Interviewer: The target is a YgjP-like metallopeptidase domain-containing protein from Pseudoroseomonas: MRQGAILVGGAAETLSAQVLDLLRDEASRRIRARVRRHAAQLGLAPRAVRLKDTRSRWGSCAPDGTLAFSWRLVMAPPWVLDHVVAHEVAHLRELNHSPRFWALLAGLNPHRASAQAWLRRHGPGLLRVG

The starting minibinder is: MKKLTFDEYQKFLIKLDAEAEKKGKKKDNVLVAFAVFALFFNKGKVDEGLKLFKKLAKKDLDEEILKDFEKDVKKLEKKKQ

A model of the two together, with the target as the first chain:
């Protein structure tokens, strides 16, 4: 099903339903693989991993350990995707954005500064795609 | 097939973002086009990715920039063989 009022470049001509399906499938594959690797590094497992068609946030960690991510994250650079996943996985252990949380995240992903800069510049636009 | 590195990905994105901004166009189309291209590039389907990129980005980038992008990609593909 098409999401939003305008499929930028893809509604009628450029992003076919087949390409959107490929993007969603790749998002699921890459996000779940990165969750598994980061969680294993911490000796943890999430309760569940969900892919959402949300336009409000890239990812979240619920109190019960359920992780959720926007499929649109696949359109970000790989290190940005990895940063977002590592961030939510770190919340399985550290609920607050404490010094312990940031130390934990640094051990999972080395591209924090670059990823945050990218998200600041491009993230809002990509969350509105589709 | 060798995948795009961090530096290569950033270099392309910075250039494409700057070119789209010069035209006062929405960057979203160019970013989507590049994401689709990168997916295909990393799967070894470079020509298919280029075709899709040009189709998706043609309204937001000049033809000269599209040609430059293709030249850069082909040069990179050759280096990665």
């Amino acid at each position: 099903m098409r999401q939003g009022a305008i499929l930028v470049g893809g509604a009628a001509e450029t992003l076919s339903a087949q390409v959107l399906d490929l993007l969603r499938d790749e998002a699921s594959r890459r996000i779940r693989a990165r969750v598994r690797r980061h969680a294993a590094q911490l000796g943890l497992a999430p309760r569940a991993v969900r892919l959402k068609d949300t336009r409000s946030r890239w990812g979240s960690c619920a109190p019960d350990g359920t992780l959720a991510f926007s499929w649109r994250l696949v359109m970000a650079p790989p290190w940005v995707l990895d940063h977002v996943v590592a961030h939510e996985v770190a919340h399985l252990r550290e609920l607050n954005h404490s010094p312990r949380f940031w130390a934990l995240l640094a051990g999972l992903n080395p591209h924090r500064a670059s990823a945050q800069a990218w998200l600041r510049r491009h993230g809002p636009g990509l969350l509105r795609v589709g | 097939m060798k995948k795009l590195t961090f530096d290569e990905y950033q270099k392309f994105l910075i250039k494409l973002d700057a070119e789209a901004e010069k035209k006062g166009k929405k960057k979203d189309n160019v970013l989507v086009a590049f994401a689709v291209f990168a997916l295909f590039f990393n799967k070894g389907k470079v020509d298919e990715g280029l075709k899709l990129f040009k189709k998706l980005a043609k309204k937001d980038l000049d033809e000269e920039i599209l040609k430059d992008f293709e030249k850069d990609v082909k040069k990179l593909e050759k280096k990665k063989q």

Designer: All structures and outcomes here are computed predictions, with nothing measured in a lab.

Interviewer: The first variant is F6K+D17E+D28V. Binder Phe6 rests against target Trp79, His111 and Ser114, Asp17 forms a salt bridge with target Arg121, and Asp28 meets target Gly125. The prediction is impaired recognition. True?

Designer: Not true; predicted recognition improves greatly, and this becomes the template for further changes. Lys6 keeps Trp79 and hydrogen-bonds to Ser114, Glu17 hydrogen-bonds to target His122, and Val28 touches target Ala12 and Gly125. Binder Leu31 also gains target Trp118. Removing a charge from a nonpolar patch may help, but no change can be credited alone.

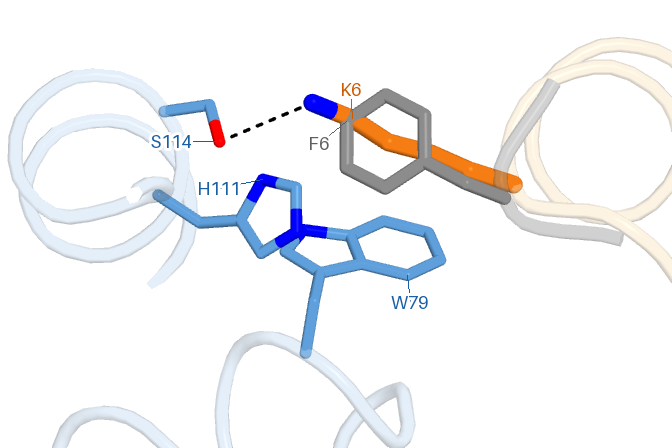
F6K beside target Trp79, His111 and Ser114, with the old side chain gray, the new one orange and target residues blue. Throughout, dashed lines are the polar contacts of just the one model drawn; the text follows the consensus of the predictions, so the two can differ.

Interviewer: Binder Leu13 grazes target Trp118, and Ala33 grazes target Ala11. Does predicted binding rise after L13Q+A33L?

Designer: No, it falls. Gln13 hydrogen-bonds to Trp118 and Leu33 reaches target Val8, but binder Val32 and Leu56 lose target Leu15, and binder Lys6 loses its hydrogen bond. The gains apparently fail to cover those losses.

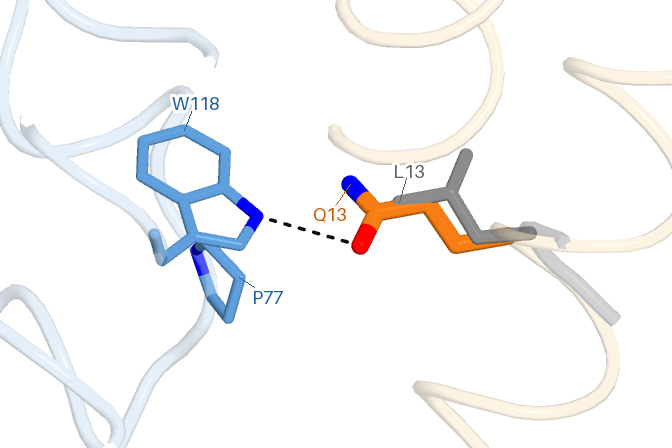
L13Q with target Pro77 and Trp118.

Interviewer: Binder Lys26, in a loop, pairs with target Glu13, while Leu56, in helix 3, contacts target Leu15. Is K26H+L56F expected to enhance or reduce affinity?

Designer: It is expected to reduce it. His26 has no stable partner, and Phe56 lies against target Val19 instead. Losing the salt bridge may contribute.

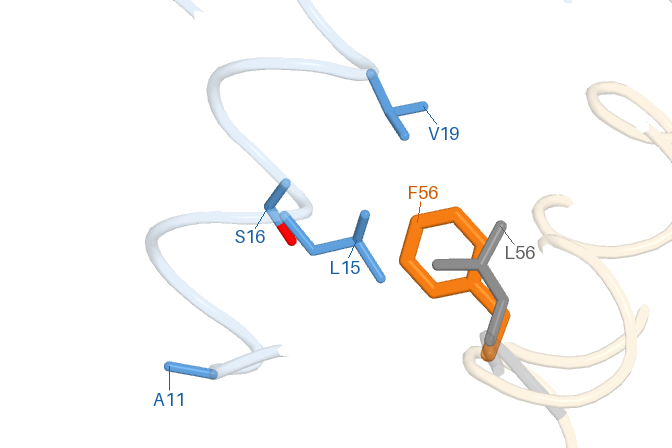
L56F with target Ala11, Leu15, Ser16 and Val19.

Interviewer: In binder helix 2, Val32 sits among target Ala12, Leu15, Met75 and Val129, Ala33 brushes target Ala11, and Phe40 meets target Leu22. V32R+A33G+F40L would impair modelled recognition. True?

Designer: True, the predicted loss is large, and the binder shifts. Arg32 keeps only Met75, Gly33 makes no lasting contact, and Leu40 hardly reaches Leu22. A charge in a hydrophobic patch is a likely cost, and glycine may loosen the helix.

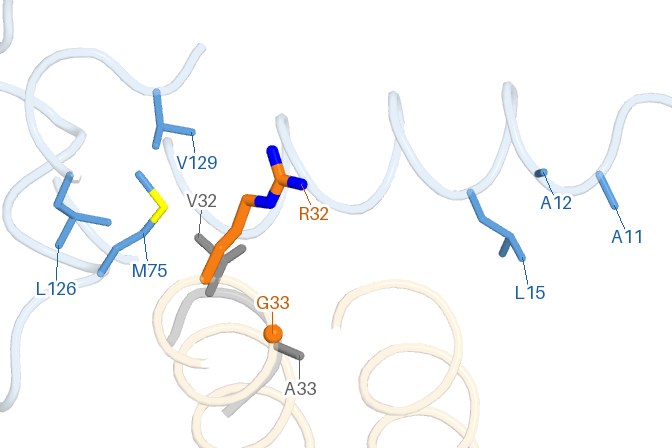
V32R+A33G with target Ala11, Ala12, Leu15, Met75 and Val129.

Interviewer: Binder Lys2, in a loop, has no regular partner, and Leu39, in helix 2, touches target Glu26 and Val74. Does computed binding rise after K2L+L39I?

Designer: Yes, it rises, and this becomes the template. Ile39 lies against target Leu22 and Glu26. Since Leu2 also lacks a partner, isoleucine's shape is the likelier cause, though the two changes aren't separated.

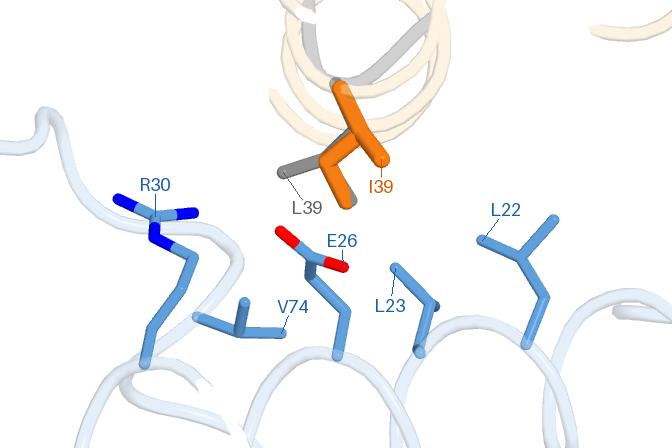
L39I with target Leu22, Glu26 and Val74.

Interviewer: Binder Phe40 still rests on target Leu22. Is F40L alone expected to enhance or reduce affinity?

Designer: It is expected to enhance it, so it joins the template. Leu40 keeps the same partner, and the contacts don't explain the gain. The result suggests that V32R, A33G or both caused the earlier drop.

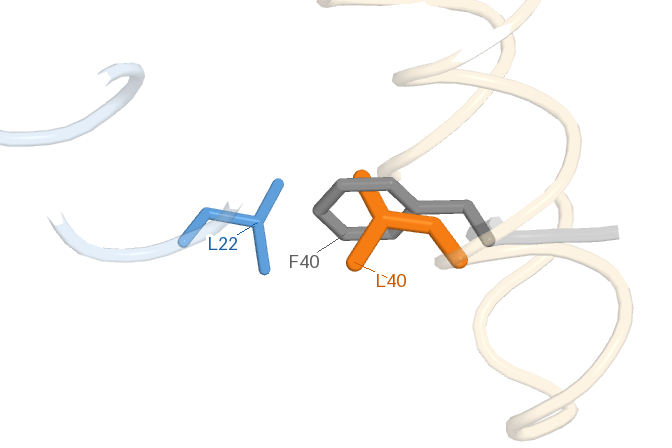
F40L with target Leu22.

Interviewer: Binder Ala35 touches target Met75, and Leu40 touches target Leu22. A35V+L40K would impair predicted recognition. True?

Designer: True, it is predicted to suffer. Val35 keeps Met75, but Lys40 only skims Leu22. Binder Val32 loses target Met75 and Val129, and binder Val36 loses target Leu23. The extra bulk at 35 may lift its neighbours away, while lysine probably suits a leucine partner poorly.

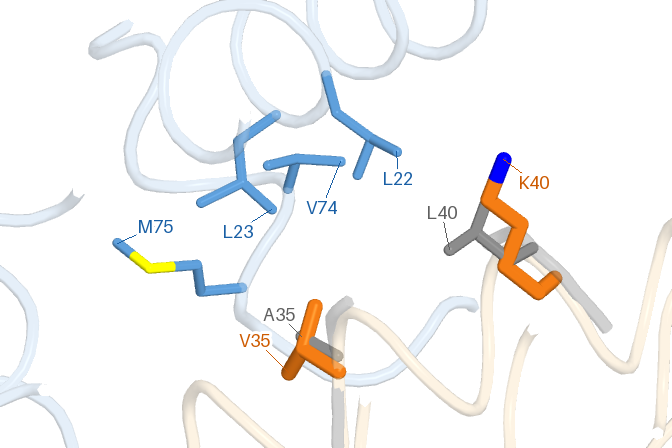
A35V+L40K with target Leu22, Leu23, Val74 and Met75.

Interviewer: Binder Val28 now contacts target Leu126, and Ile39 contacts target Glu26. Does modelled binding rise after V28I+I39T?

Designer: No, it falls sharply. Ile28 touches target Gly125 and Leu126, and Thr39 keeps Glu26, so the contacts offer little explanation. Threonine is branched like isoleucine but smaller and polar, which may matter.

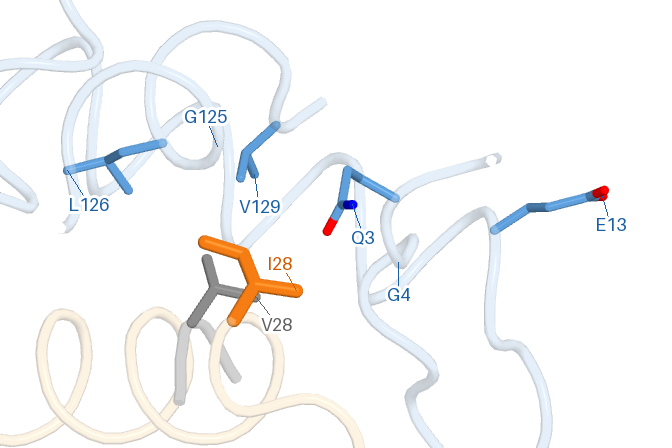
V28I with target Gly125, Leu126 and Val129.

Interviewer: Early in binder helix 2, Lys27 lightly touches target His122, and Asn29 brushes target Glu13. Is K27Y+N29H expected to enhance or reduce affinity?

Designer: A reduction is expected. Tyr27 settles against His122 and His29 stays marginal, while binder Glu17 loses its hydrogen bond to His122. The tyrosine may compete for that histidine.

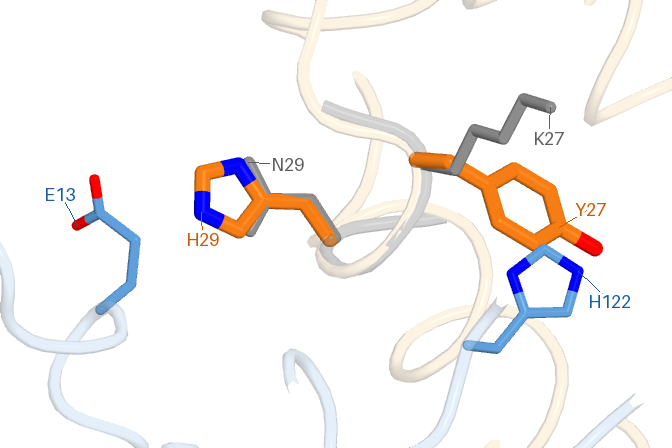
K27Y+N29H with target Glu13 and His122.

Interviewer: Binder Val28 meets target Leu126, and Val32 nestles among target Leu15, Met75 and Val129. V28Y+V32W would impair computed recognition. True?

Designer: True, the computed loss is large. Trp32 keeps those partners, but Tyr28 trades Leu126 for target Gly125, and binder Leu31 loses target Trp118. The rings are probably too bulky together for the helix to sit closely.

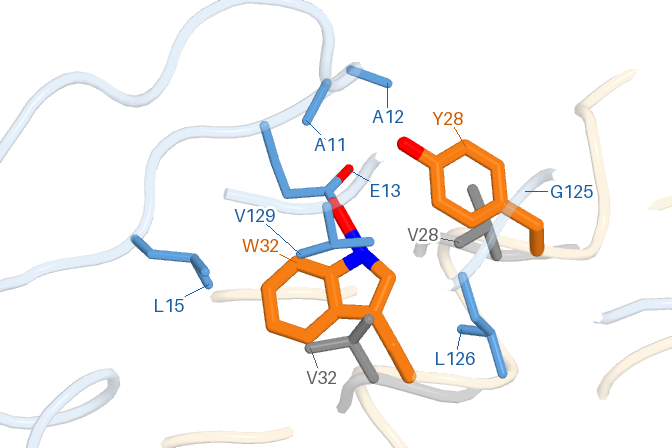
V28Y+V32W with target Leu15, Gly125, Leu126 and Val129.

Interviewer: Binder Val36 touches target Leu23, and Lys43 forms a salt bridge with target Glu26, near target Arg29. Does predicted binding rise after V36L+K43E?

Designer: No, it falls steeply. Leu36 adds target Val19, but Glu43 puts a negative charge beside Glu26, and binder Leu40 loses target Leu22. Turning attraction into repulsion is the likeliest cause, although the larger leucine may contribute.

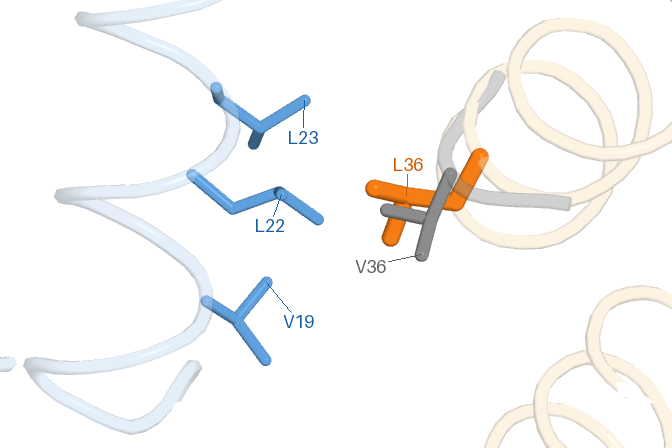
V36L with target Val19, Leu22 and Leu23.

Interviewer: In binder helix 1, Tyr9 lies across target Pro77, Pro78 and Trp79, and Leu13 grazes target Trp118. Is Y9F+L13V expected to enhance or reduce affinity?

Designer: It is expected to reduce it greatly. Phe9 keeps the same partners, while Val13 has no stable contact. The missing hydroxyl or the shorter reach could matter, but the contacts don't account for so large a fall.

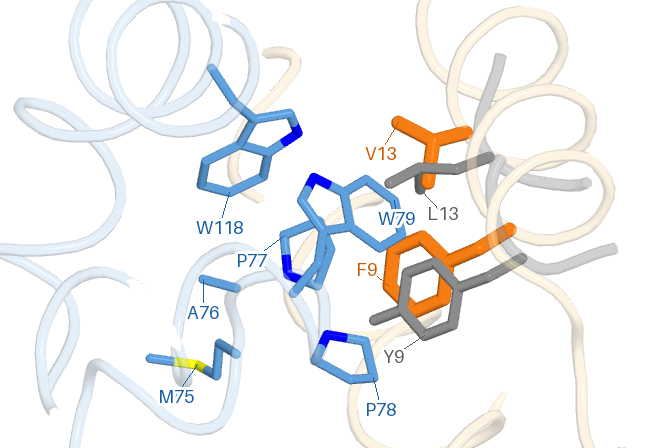
Y9F+L13V with target Pro77, Pro78, Trp79 and Trp118.

Interviewer: Binder Ala35 rests on target Met75, while Lys59, in helix 3, has no regular partner. A35G+K59Y would impair modelled recognition. True?

Designer: True, it weakens in the prediction, and the binder adopts a different pose. Gly35 only brushes target Val19 and Leu23, and Tyr59 finds no partner. Alanine's methyl group may both seat the helix on Met75 and stiffen it.

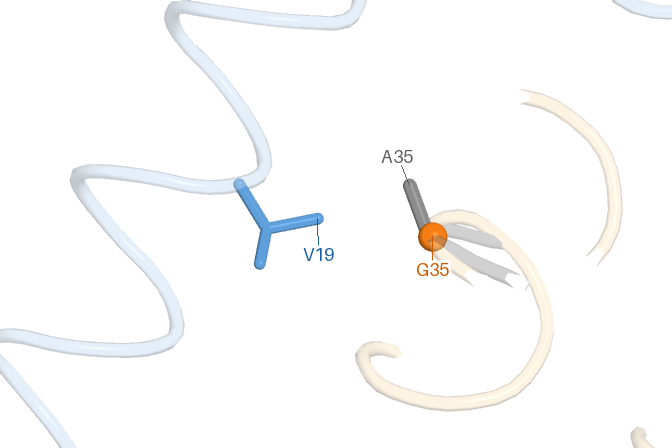
A35G near target Val19, with the old binder laid onto the new pose.

Interviewer: Binder Ile39 contacts target Glu26, Lys55 has no lasting contact, and Leu56 skims target Leu15. Does computed binding rise after I39A+K55Q+L56M?

Designer: No, it falls a long way, and the pose shifts. Ala39 touches target Leu22 and Glu26, while Gln55 and Met56 lack stable partners. Binder Lys6 and Tyr9 lose target Trp79, and Tyr9 also loses target Pro77. Shrinking residue 39 may let the binder tilt, disturbing helix 1.

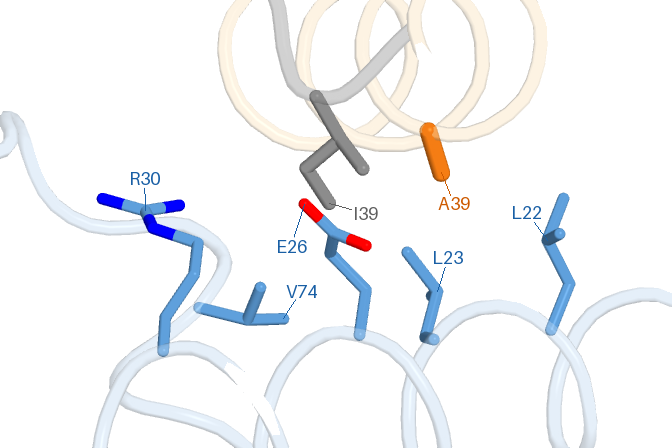
I39A with target Leu22, Glu26 and Val74.

Interviewer: Take I39Y alone, again replacing the binder isoleucine beside target Glu26. Is it expected to enhance or reduce affinity?

Designer: A large reduction is expected. Tyr39 touches target Leu22 and Glu26, but the binder shifts, its Leu40 leaves Leu22, and its Lys43 loses the salt bridge to Glu26. The ring seems too large for this site.

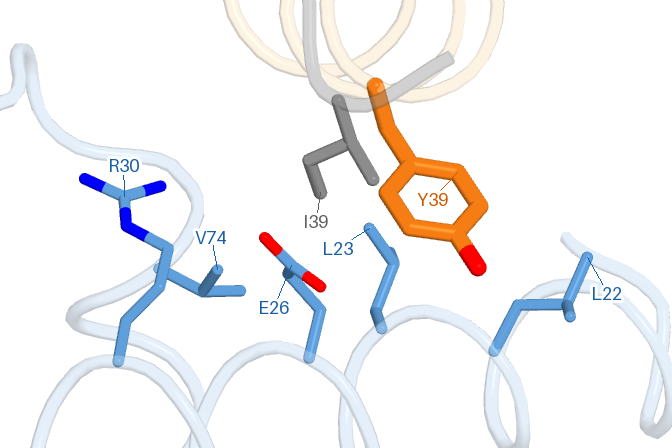
I39Y with target Leu22, Leu23, Glu26, Arg30 and Val74.

Interviewer: Binder Val28 sits against target Leu126, and Leu52, in helix 3, just reaches target Val19. V28I+L52D would impair predicted recognition. True?

Designer: True, a loss is predicted. Ile28 adds target Gly125 and Val129, while Asp52 makes no stable contact. A charge probably suits that nonpolar spot poorly. Both variants containing V28I do worse, but neither isolates it.

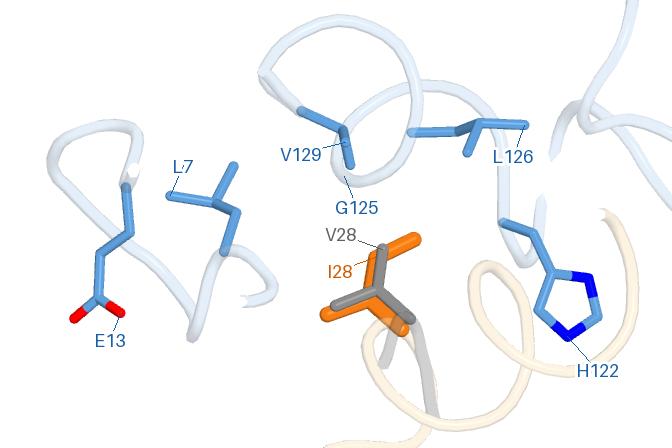
V28I with target His122, Gly125, Leu126 and Val129.

Interviewer: Binder Leu31 lies among target Trp118, His122 and Leu126, and Lys43 pairs with target Glu26. Does modelled binding rise after L31I+K43R?

Designer: Yes, it rises, and both changes are kept. Ile31 retains the same partners, and binder Lys27 gains contact with His122. Arg43 forms salt bridges with both target Asp25 and Glu26, though target Arg29 remains close. Arginine's broad charged group plausibly suits the adjacent acids, but I31's shape may help too.

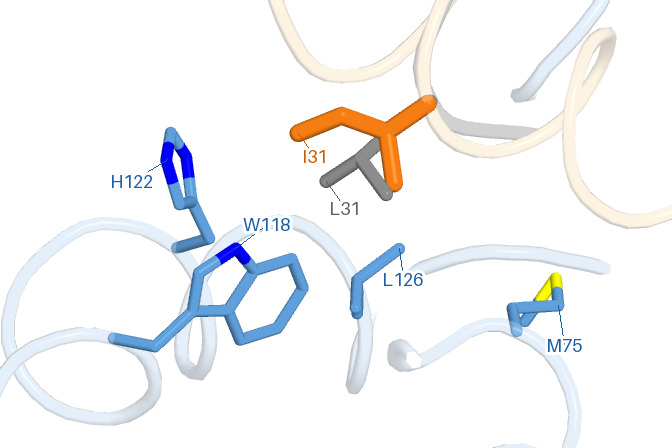
L31I with target Met75, Trp118, His122 and Leu126.

Interviewer: Which design is best overall?

Designer: That last template, which carries K2L+F6K+D17E+D28V+L31I+L39I+F40L+K43R. It is predicted to be far better than the start, with a confidently modelled interface: MLKLTKDEYQKFLIKLEAEAEKKGKKKVNVIVAFAVFAILFNRGKVDEGLKLFKKLAKKDLDEEILKDFEKDVKKLEKKKQ

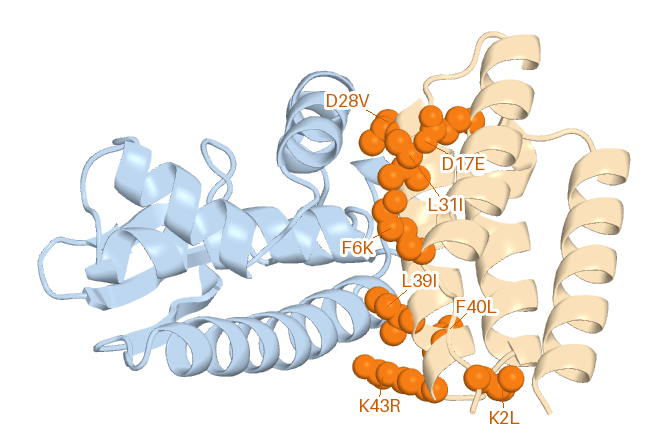
The final complex, with the target pale blue, the binder pale orange and side chains that differ from the start as orange spheres.

Interviewer: What does this target want from a binder?

Designer: The predictions favor small and medium nonpolar side chains along binder helix 2. Val28 and Ile31 meet the target patch formed by Trp118, His122, Gly125 and Leu126. Val32 and Ala35 cover target Met75, while Val36, Ile39 and Leu40 line target Leu22, Leu23 and Glu26. A positive side chain at binder position 43 faces target Asp25 and Glu26. On helix 1, Lys6, Tyr9 and Gln10 cover the target stretch from Pro77 to Trp79.

Single changes favor isoleucine over tyrosine at binder position 39 and leucine over phenylalanine at 40. Combined changes argue, less certainly, against large rings at 28 and 32, charge at 32, 40 or 52, an acid at 43, small residues at 39, and glycine in helix 2. Above all, the predictions favor preserving the existing fit, since a bigger side chain often gains a contact while its neighbours lose theirs.